Target, an NAD(P)-dependent oxidoreductase from Bacillota: MMKIGFIGVGVMGKGMVKNLCKANYDVSIYTRTKDKVLDILDQVTWCDSIKECVKDKDIIMTMVGFPKDVEEVYFESDGIIENVNPNSILIDFTTSTPCLSQKIYKICKDKQIFSLDAPVSGEILVH

Starting nanobody, numbered sequentially rather than by an antibody scheme: EVQLVESGGGLVQAGGSLRLSCVASGIDISDSALAWYRQPPGNERDWVATIQDDRIMYADSVKGRFTVSRDNAKNTLYLQMNSLEPEDTATYYCWDAMQLIWGQGTLVTVSS

Computed backbone of the complex, before any changes:
Amino acid sequence: MMKIGFIGVGVMGKGMVKNLCKANYDVSIYTRTKDKVLDILDQVTWCDSIKECVKDKDIIMTMVGFPKDVEEVYFESDGIIENVNPNSILIDFTTSTPCLSQKIYKICKDKQIFSLDAPVSGEILVH
Amino acid sequence: EVQLVESGGGLVQAGGSLRLSCVASGIDISDSALAWYRQPPGNERDWVATIQDDRIMYADSVKGRFTVSRDNAKNTLYLQMNSLEPEDTATYYCWDAMQLIWGQGTLVTVSS
Repeated sequence: MMKIGFIGVGVMGKGMVKNLCKANYDVSIYTRTKDKVLDILDQVTWCDSIKECVKDKDIIMTMVGFPKDVEEVYFESDGIIENVNPNSILIDFTTSTPCLSQKIYKICKDKQIFSLDAPVSGEILVH
Repeated sequence: EVQLVESGGGLVQAGGSLRLSCVASGIDISDSALAWYRQPPGNERDWVATIQDDRIMYADSVKGRFTVSRDNAKNTLYLQMNSLEPEDTATYYCWDAMQLIWGQGTLVTVSS
């Protein structure tokens, strides 16, 4: 069973998490507002931090609000880049700028971390 | 429409070799990160290797014995498996990160 760390469970992120659970992924989540995800807590593993959420995962998915939020969750010292396992694949579903996407790719490549940008418009969501 | 189809599995003696293929359709593998996983009988799927661009990473258990390559013109991912041992017995799966899609798998059985 593929293990997913999902960061940023707002309105769109919650929908994606529910679909991933239906597809039998092992989903762990981190989000700032636990009250908004109480209805799915029996389907996921709730994490208190990004570090906990990315530990021992095959895939790390992000669906946060704005480009500055993407920078924060990726590049801060308690963020994804400093804590992710080398074999993990990072996939950002956030609507980021092309410049930020290129920055993430270059930093990940230099650190031997696999990363992809995915379209926000969801044509590739698991069914 | 998007598919990954593995082939090349079979029965092989310990110490032998097999080459697995994963043919993709509906996607361009040159734009993606692709991985091999394997599921031993009665066990969870284990990561084997990942390739993106010119970077390849292997699980410690297969380093030096397995080689990943791809042919972008044929849209095909390969896994060359050498020095096979009974512990390598598993169904081998190709996986695409861009589409989050699995192949159907190909069974490899390594007999002693």

The site lay largely along target strands bearing the nonpolar side chains Ile59, Met61, Ile89 and Phe114, bordered by loop residues Met2, Asp58 and Asn87 and by helical Tyr105. The binder's CDR2 gathered around target Phe114, its CDR3 covered Ile59, Met61 and Ile89, and its framework met Met2, Asp58 and Asn87. All structures and effects on binding described here were computed, not measured in a laboratory.

## Variant 1

Ala33Ser+Gln52Trp, in CDR1 and CDR2, made a far poorer predicted binder than the starting design. Binder Ala33 had grazed target Ile89 and Leu116, while Gln52 lay against Phe114 and hydrogen-bonded to the Ser115 backbone. The variant could not be placed reliably, so its contacts are unknown. A bulky indole may not fit where glutamine did, but the swaps were not separated.

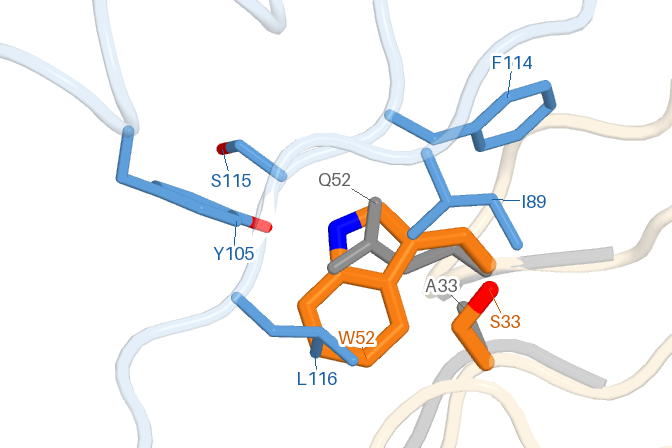
Gln52Trp+Ala33Ser laid onto the earlier pose near target Ile89, Phe114, Ser115 and Leu116, with old side chains gray, new ones orange and target residues blue. These views use one predicted model apiece and draw its polar contacts as dashes; only those that persist from model to model count as bonds in the text.

## Variant 2

Asp31Asn+Gln52Arg, also in CDR1 and CDR2, was predicted to be severely damaging. Binder Asp31 had only brushed target Leu116, and again no dependable pose emerged. Both this variant and the last removed Gln52, which suggests, without proving, that its compact amide suited the exposed backbone of target Ser115.

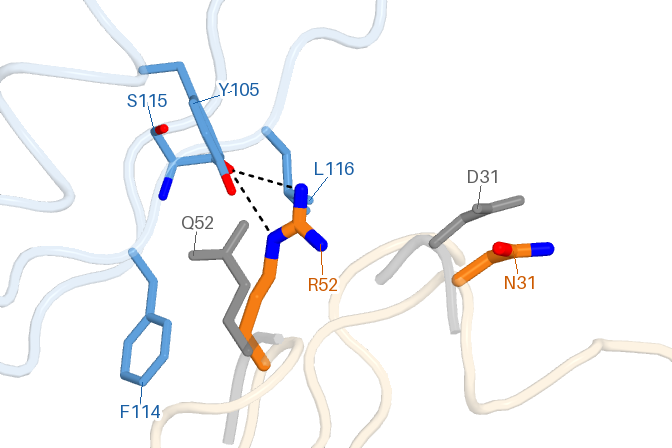
Gln52Arg+Asp31Asn with target Tyr105, Phe114, Ser115 and Leu116.

## Variant 3

Thr50Ser, in CDR2, was predicted to be tolerated, with no clear gain. Serine kept threonine's contact with target Phe114 despite lacking its methyl group, but the pose shifted. Binder Gln52 left Phe114 and Ser115 to bond with the Asp117 backbone, and Asp53 lost its hydrogen bond to target Tyr105. New contacts from framework Tyr37 and Trp47 to target Ile89 may have compensated. The starting design remained the running best.

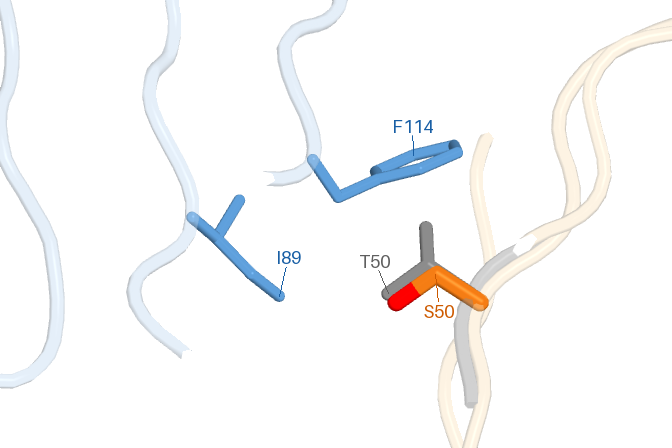
Thr50Ser beside target Ile89 and Phe114, with the old binder laid onto the new pose.

## Variant 4

With Met98Arg, in CDR3, predicted affinity rose. Methionine had made only glancing contact with target Leu116. Arginine rested against that leucine, formed a salt bridge with Asp117 and hydrogen-bonded to the Ala118 backbone. Its long aliphatic stem and charged tip appeared well matched to a nonpolar patch with polar groups just beyond. This variant became the running best.

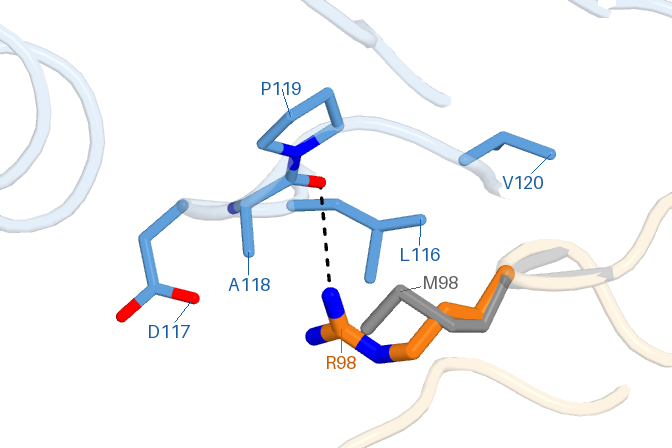
Met98Arg with target Leu116, Asp117, Ala118, Pro119 and Val120.

## Variant 5

The predicted effect of Thr50Leu+Arg98Thr, in CDR2 and CDR3, was strongly negative. Binder Leu50 added target Ile89 to the existing Phe114 contact, but Thr98 met only Ala118, giving up arginine's salt bridge, hydrogen bond and Leu116 contact. The pose also moved, much as in variant 3. Losing arginine was a plausible cause, although the leucine may have contributed.

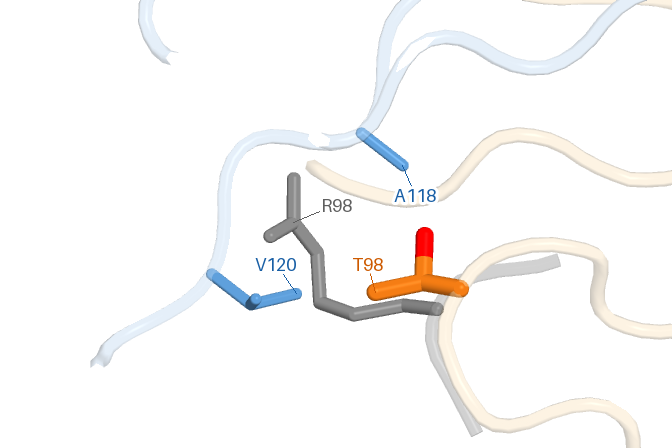
Arg98Thr near target Ala118 and Val120, with the old binder laid onto the new pose.

## Variant 6

Met57His, in CDR2, sharply lowered predicted affinity. Methionine had spanned target Pro86, Asn87 and Phe114. In a shifted pose, histidine kept Phe114 but turned to Tyr105, forming a hydrogen bond there. Binder Trp47 left target Asn87 for Ile89, and Gln52 traded its Ser115 bond for one to Asp117. The rigid, polar ring may have fitted poorly by the Pro86 loop, and the new bond evidently did not compensate.

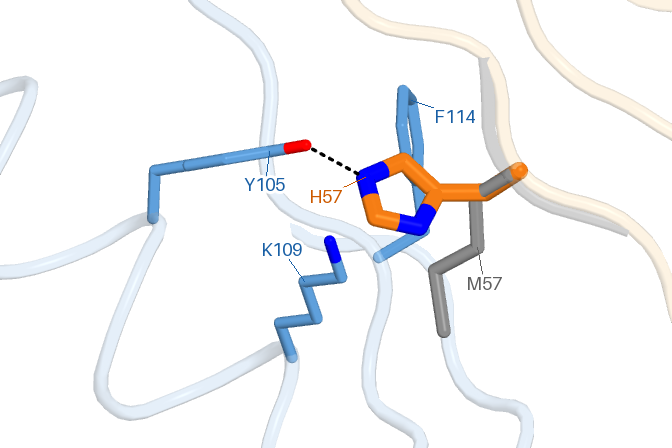
Met57His with target Tyr105, Lys109 and Phe114, the old binder laid onto the new pose.

## Variant 7

Asp31Gln+Leu100Tyr, in CDR1 and CDR3, gave a much poorer predicted binder. Position 31 lost its faint contact with target Leu116. Binder Tyr100 kept leucine's partners, target Met61 and Ile124, and also reached Ile91 and Phe93, so the contacts alone did not explain the decline. Burying a hydroxyl among nonpolar groups could be costly, but an effect of Gln31 could not be excluded.

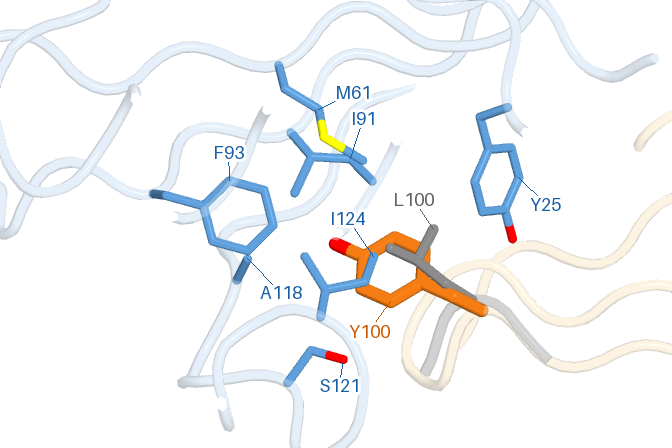
Leu100Tyr among target Tyr25, Met61, Ile91, Phe93 and Ile124.

## Variant 8

Arg55Ile+Met57Gly, both in CDR2, was predicted to be advantageous. Binder Arg55 had contacted target Phe114 and hydrogen-bonded to Gln112, whereas isoleucine nestled against Tyr105, Lys109 and Phe114. Gly57 retained only light contact with the surface methionine had covered. Nearby, binder Asp54 gained a salt bridge to target Lys109, and the Ile56 backbone bonded to Gln112. In CDR3, Ala97 moved from target Ile89 to Leu116.

Removing a positive charge near the lysine and bulk from position 57 may have let CDR2 settle more closely, though neither swap could be credited alone. Both joined Arg98 in the running best.

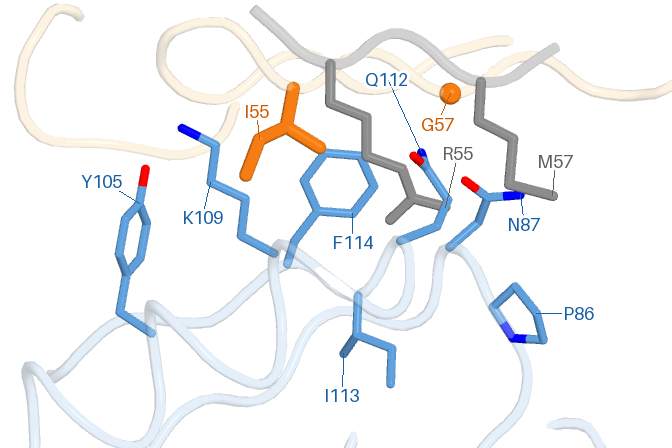
Arg55Ile+Met57Gly with target Asn87, Tyr105, Lys109, Gln112 and Phe114.

## Variant 9

For Ala33Gly, in CDR1, the predicted effect was large and negative. Either residue only skimmed target Leu116, and the differences arose elsewhere. The binder's Ile56 backbone lost its bond to target Gln112, Ile55 moved from Tyr105 to Gln112, and Ala97 returned from Leu116 to Ile89. The alanine methyl may have supported the neighboring loops, which a more flexible glycine would do less well.

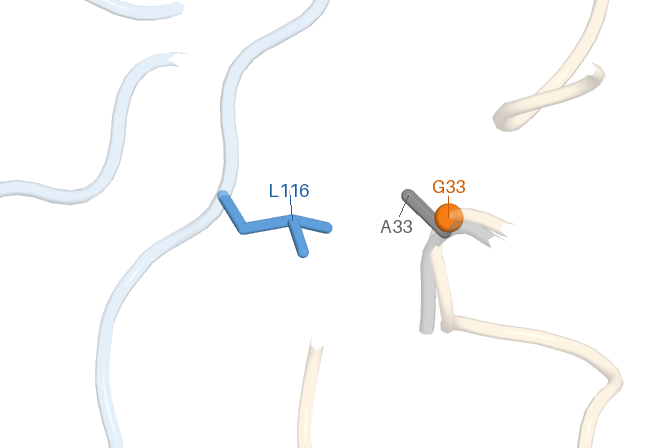
Ala33Gly beside target Leu116.

## Variant 10

Predicted affinity fell steeply with Ala97Trp, in CDR3. Alanine had sat against target Leu116, while tryptophan reached instead to Asp58, Ile59 and Ile89. Binder Trp95 lost target Ile59, and CDR2 lost the Ile55 contact with Tyr105 and the Ile56 bond to Gln112. The indole seemed to compete for surface that the binder already used.

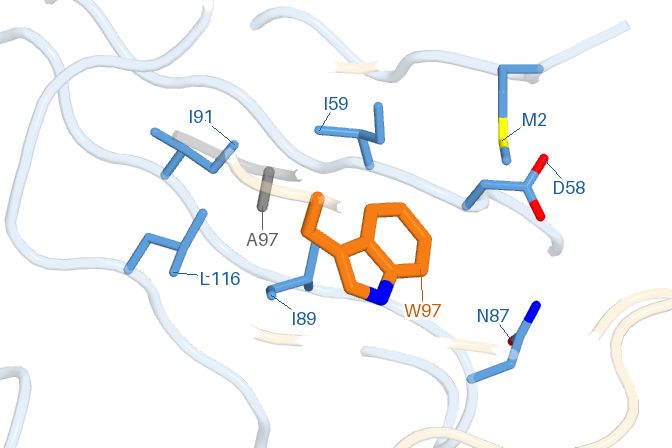
Ala97Trp with target Asp58, Ile59, Ile89 and Leu116.

## Variant 11

Ala97Leu, at the same CDR3 position, was predicted to be damaging, though less so than tryptophan. Leucine retained target Leu116 and added Ile89, but binder Trp95 lost Ile89 and Ile55 lost Tyr105. Both larger residues thus took over a partner of Trp95, suggesting that position 97 had little room to spare.

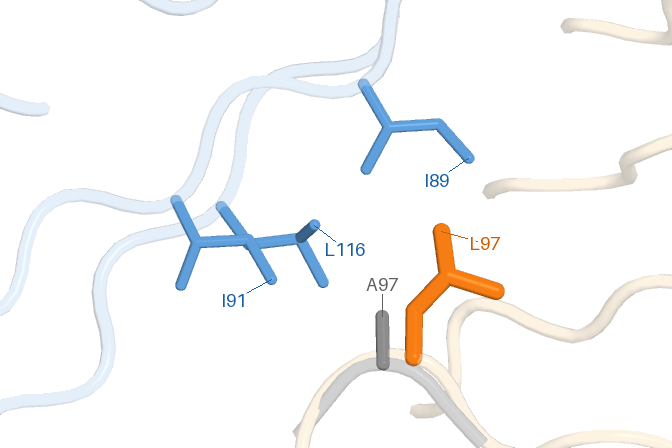
Ala97Leu with target Ile89, Ile91 and Leu116.

## Variant 12

Gln99Tyr, in CDR3, left predicted affinity essentially unchanged. Glutamine had no persistent target partner, and tyrosine merely grazed target Glu123. Binder Gln52 also picked up target Tyr105, without evident benefit. Position 99 probably faced mostly solvent, where a ring had little to gain. The swap was not kept.

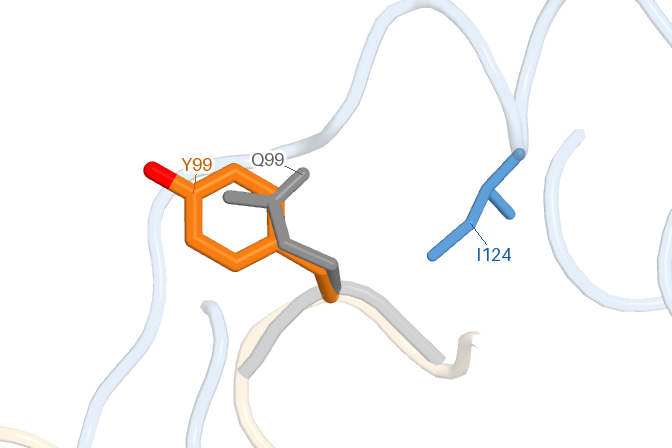
Gln99Tyr near target Ile124.

## Variant 13

The predicted effect of Ile56Asp, in CDR2, was neutral. This position bonded to target Gln112 through its backbone, which aspartate did equally well despite its very different side chain. Binder Ile55 lost target Tyr105, so that loss alone was unlikely to explain the declines in variants 9 to 11. Ile56 was retained.

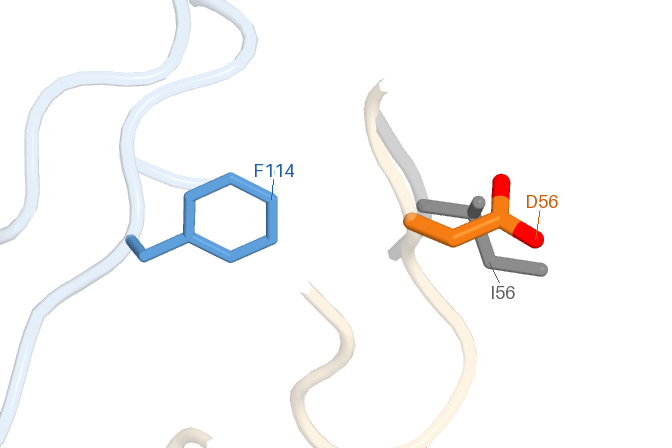
Ile56Asp near target Phe114.

## Variant 14

Gly57Leu, in CDR2, yielded a poorer predicted binder. Where glycine had lightly met target Asn87, Gln112 and Phe114, leucine restored methionine's contacts with Pro86, Asn87 and Phe114. However, binder Ile56 lost its bond to Gln112, Ile55 left Tyr105, and Ala97 slipped from Leu116 to Ile89. Together with the histidine result, this suggested that bulk here hindered the seating of CDR2.

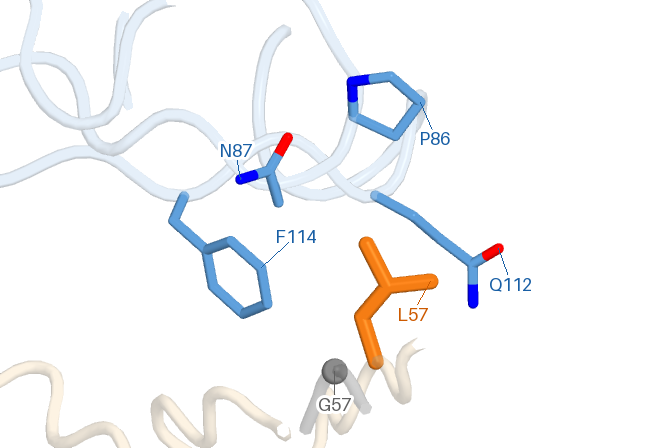
Gly57Leu with target Pro86, Asn87, Gln112 and Phe114.

## Variant 15

Asp53Asn, in CDR2, was predicted to be tolerated but brought no improvement. Both side chains hydrogen-bonded to target Tyr105, and no other contact changed. A polar group of this size apparently sufficed, with or without a charge. The running best kept Asp53.

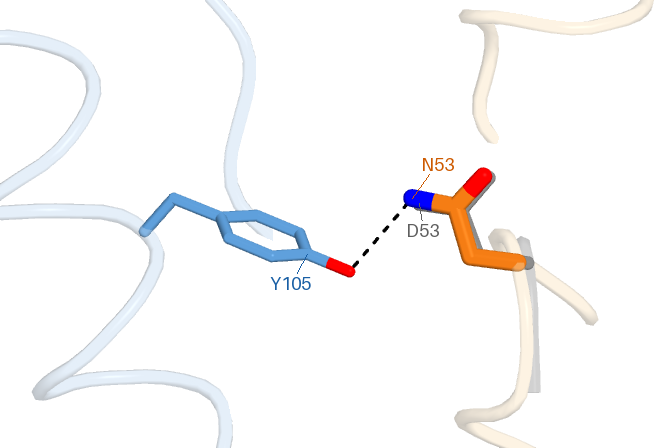
Asp53Asn beside target Tyr105.

## Variant 16

With Leu100Met, in CDR3, predicted affinity held about level. Methionine kept target Met61, exchanged Ile124 for Tyr25 and made a main-chain hydrogen bond with His127, while binder Ala97 moved from target Leu116 to Ile89. The flexible side chain seemed to redistribute contacts without filling the space any better, and it was not adopted.

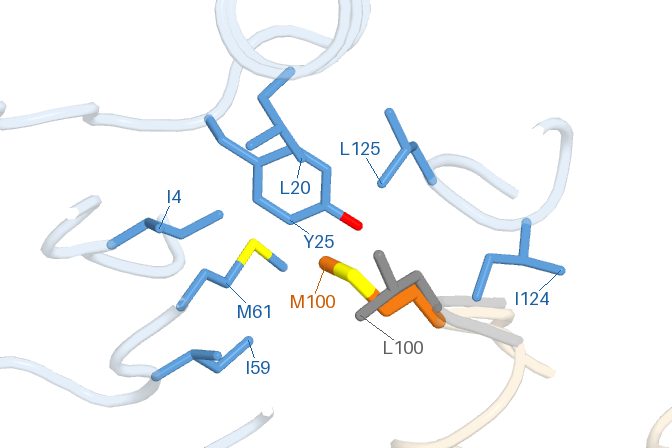
Leu100Met among target Ile4, Leu20, Tyr25, Met61 and Ile124.

## Variant 17

Leu100Phe, again in CDR3, made a better predicted binder. Phenylalanine preserved leucine's contacts with target Met61 and Ile124 and extended to Met2, Ile4, Leu20 and Tyr25. Binder framework residues also engaged target Met1, Glu44 by direct contact and Arg45 through a main-chain hydrogen bond, and Gln52 gained target Tyr105.

A broad, nonpolar ring appeared to fill this hydrophobic pocket better than leucine or methionine. The contrast with tyrosine fitted a penalty for its hydroxyl, although variant 7 carried a second swap and an earlier CDR2. Leu100Phe entered the running best.

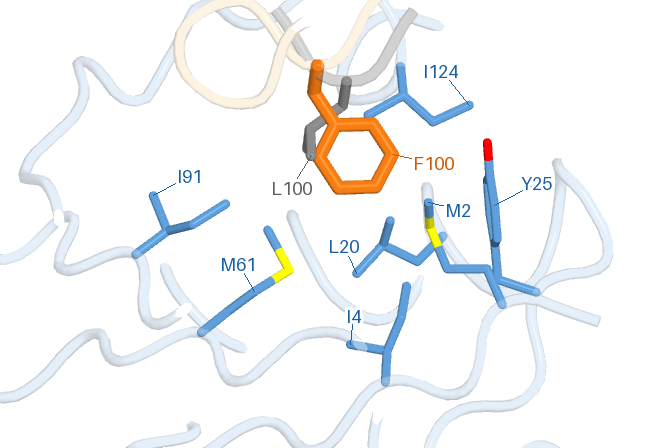
Leu100Phe among target Met2, Ile4, Leu20, Tyr25, Met61 and Ile124.

## The final design

The best design overall was variant 17, carrying Arg55Ile+Met57Gly+Met98Arg+Leu100Phe. It was a far better predicted binder than the starting nanobody, and its interface was modelled with confidence.

Final sequence: EVQLVESGGGLVQAGGSLRLSCVASGIDISDSALAWYRQPPGNERDWVATIQDDIIGYADSVKGRFTVSRDNAKNTLYLQMNSLEPEDTATYYCWDARQFIWGQGTLVTVSS

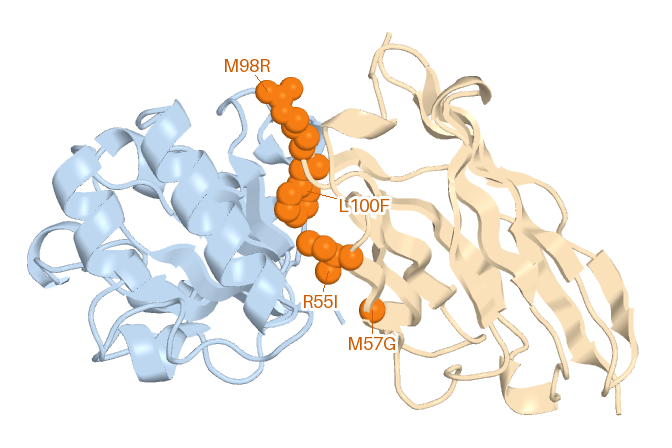
The whole final complex, with the target pale blue, the binder pale orange and side chains that differ from the start as orange spheres.

## What the target wants from a binder

In CDR3, the predictions favored a nonpolar aromatic ring at position 100, in the pocket lined by target Ile4, Leu20, Tyr25, Met61 and Ile124. They favored a small residue at 97, leaving target Ile59 and Ile89 to binder Trp95, and arginine at 98. In the final model that arginine lay against target Leu116 and Ala118 without its earlier salt bridge, so its benefit may not rest on charge alone. Framework Tyr37, Trp47 and Trp102 covered target Met2 and Asn87 but were never varied.

In CDR2, the preferred combination was isoleucine at 55, against target Tyr105, Lys109 and Phe114, with glycine at 57. Polar anchors surrounded it: binder Gln52 to the target Ser115 backbone, Asp or Asn at 53 to Tyr105, Asp54 to Lys109, and the backbone of 56 to Gln112. Positions 56 and 99 each accepted a very different side chain.

The predictions argued against larger residues at binder positions 57 and 97 and against glycine at 33. Less certainly, because they were tested only in pairs, they disfavored tryptophan or arginine at 52, threonine at 98 and tyrosine at 100. Added contacts tended to improve predicted binding only when they left the neighboring interactions in place.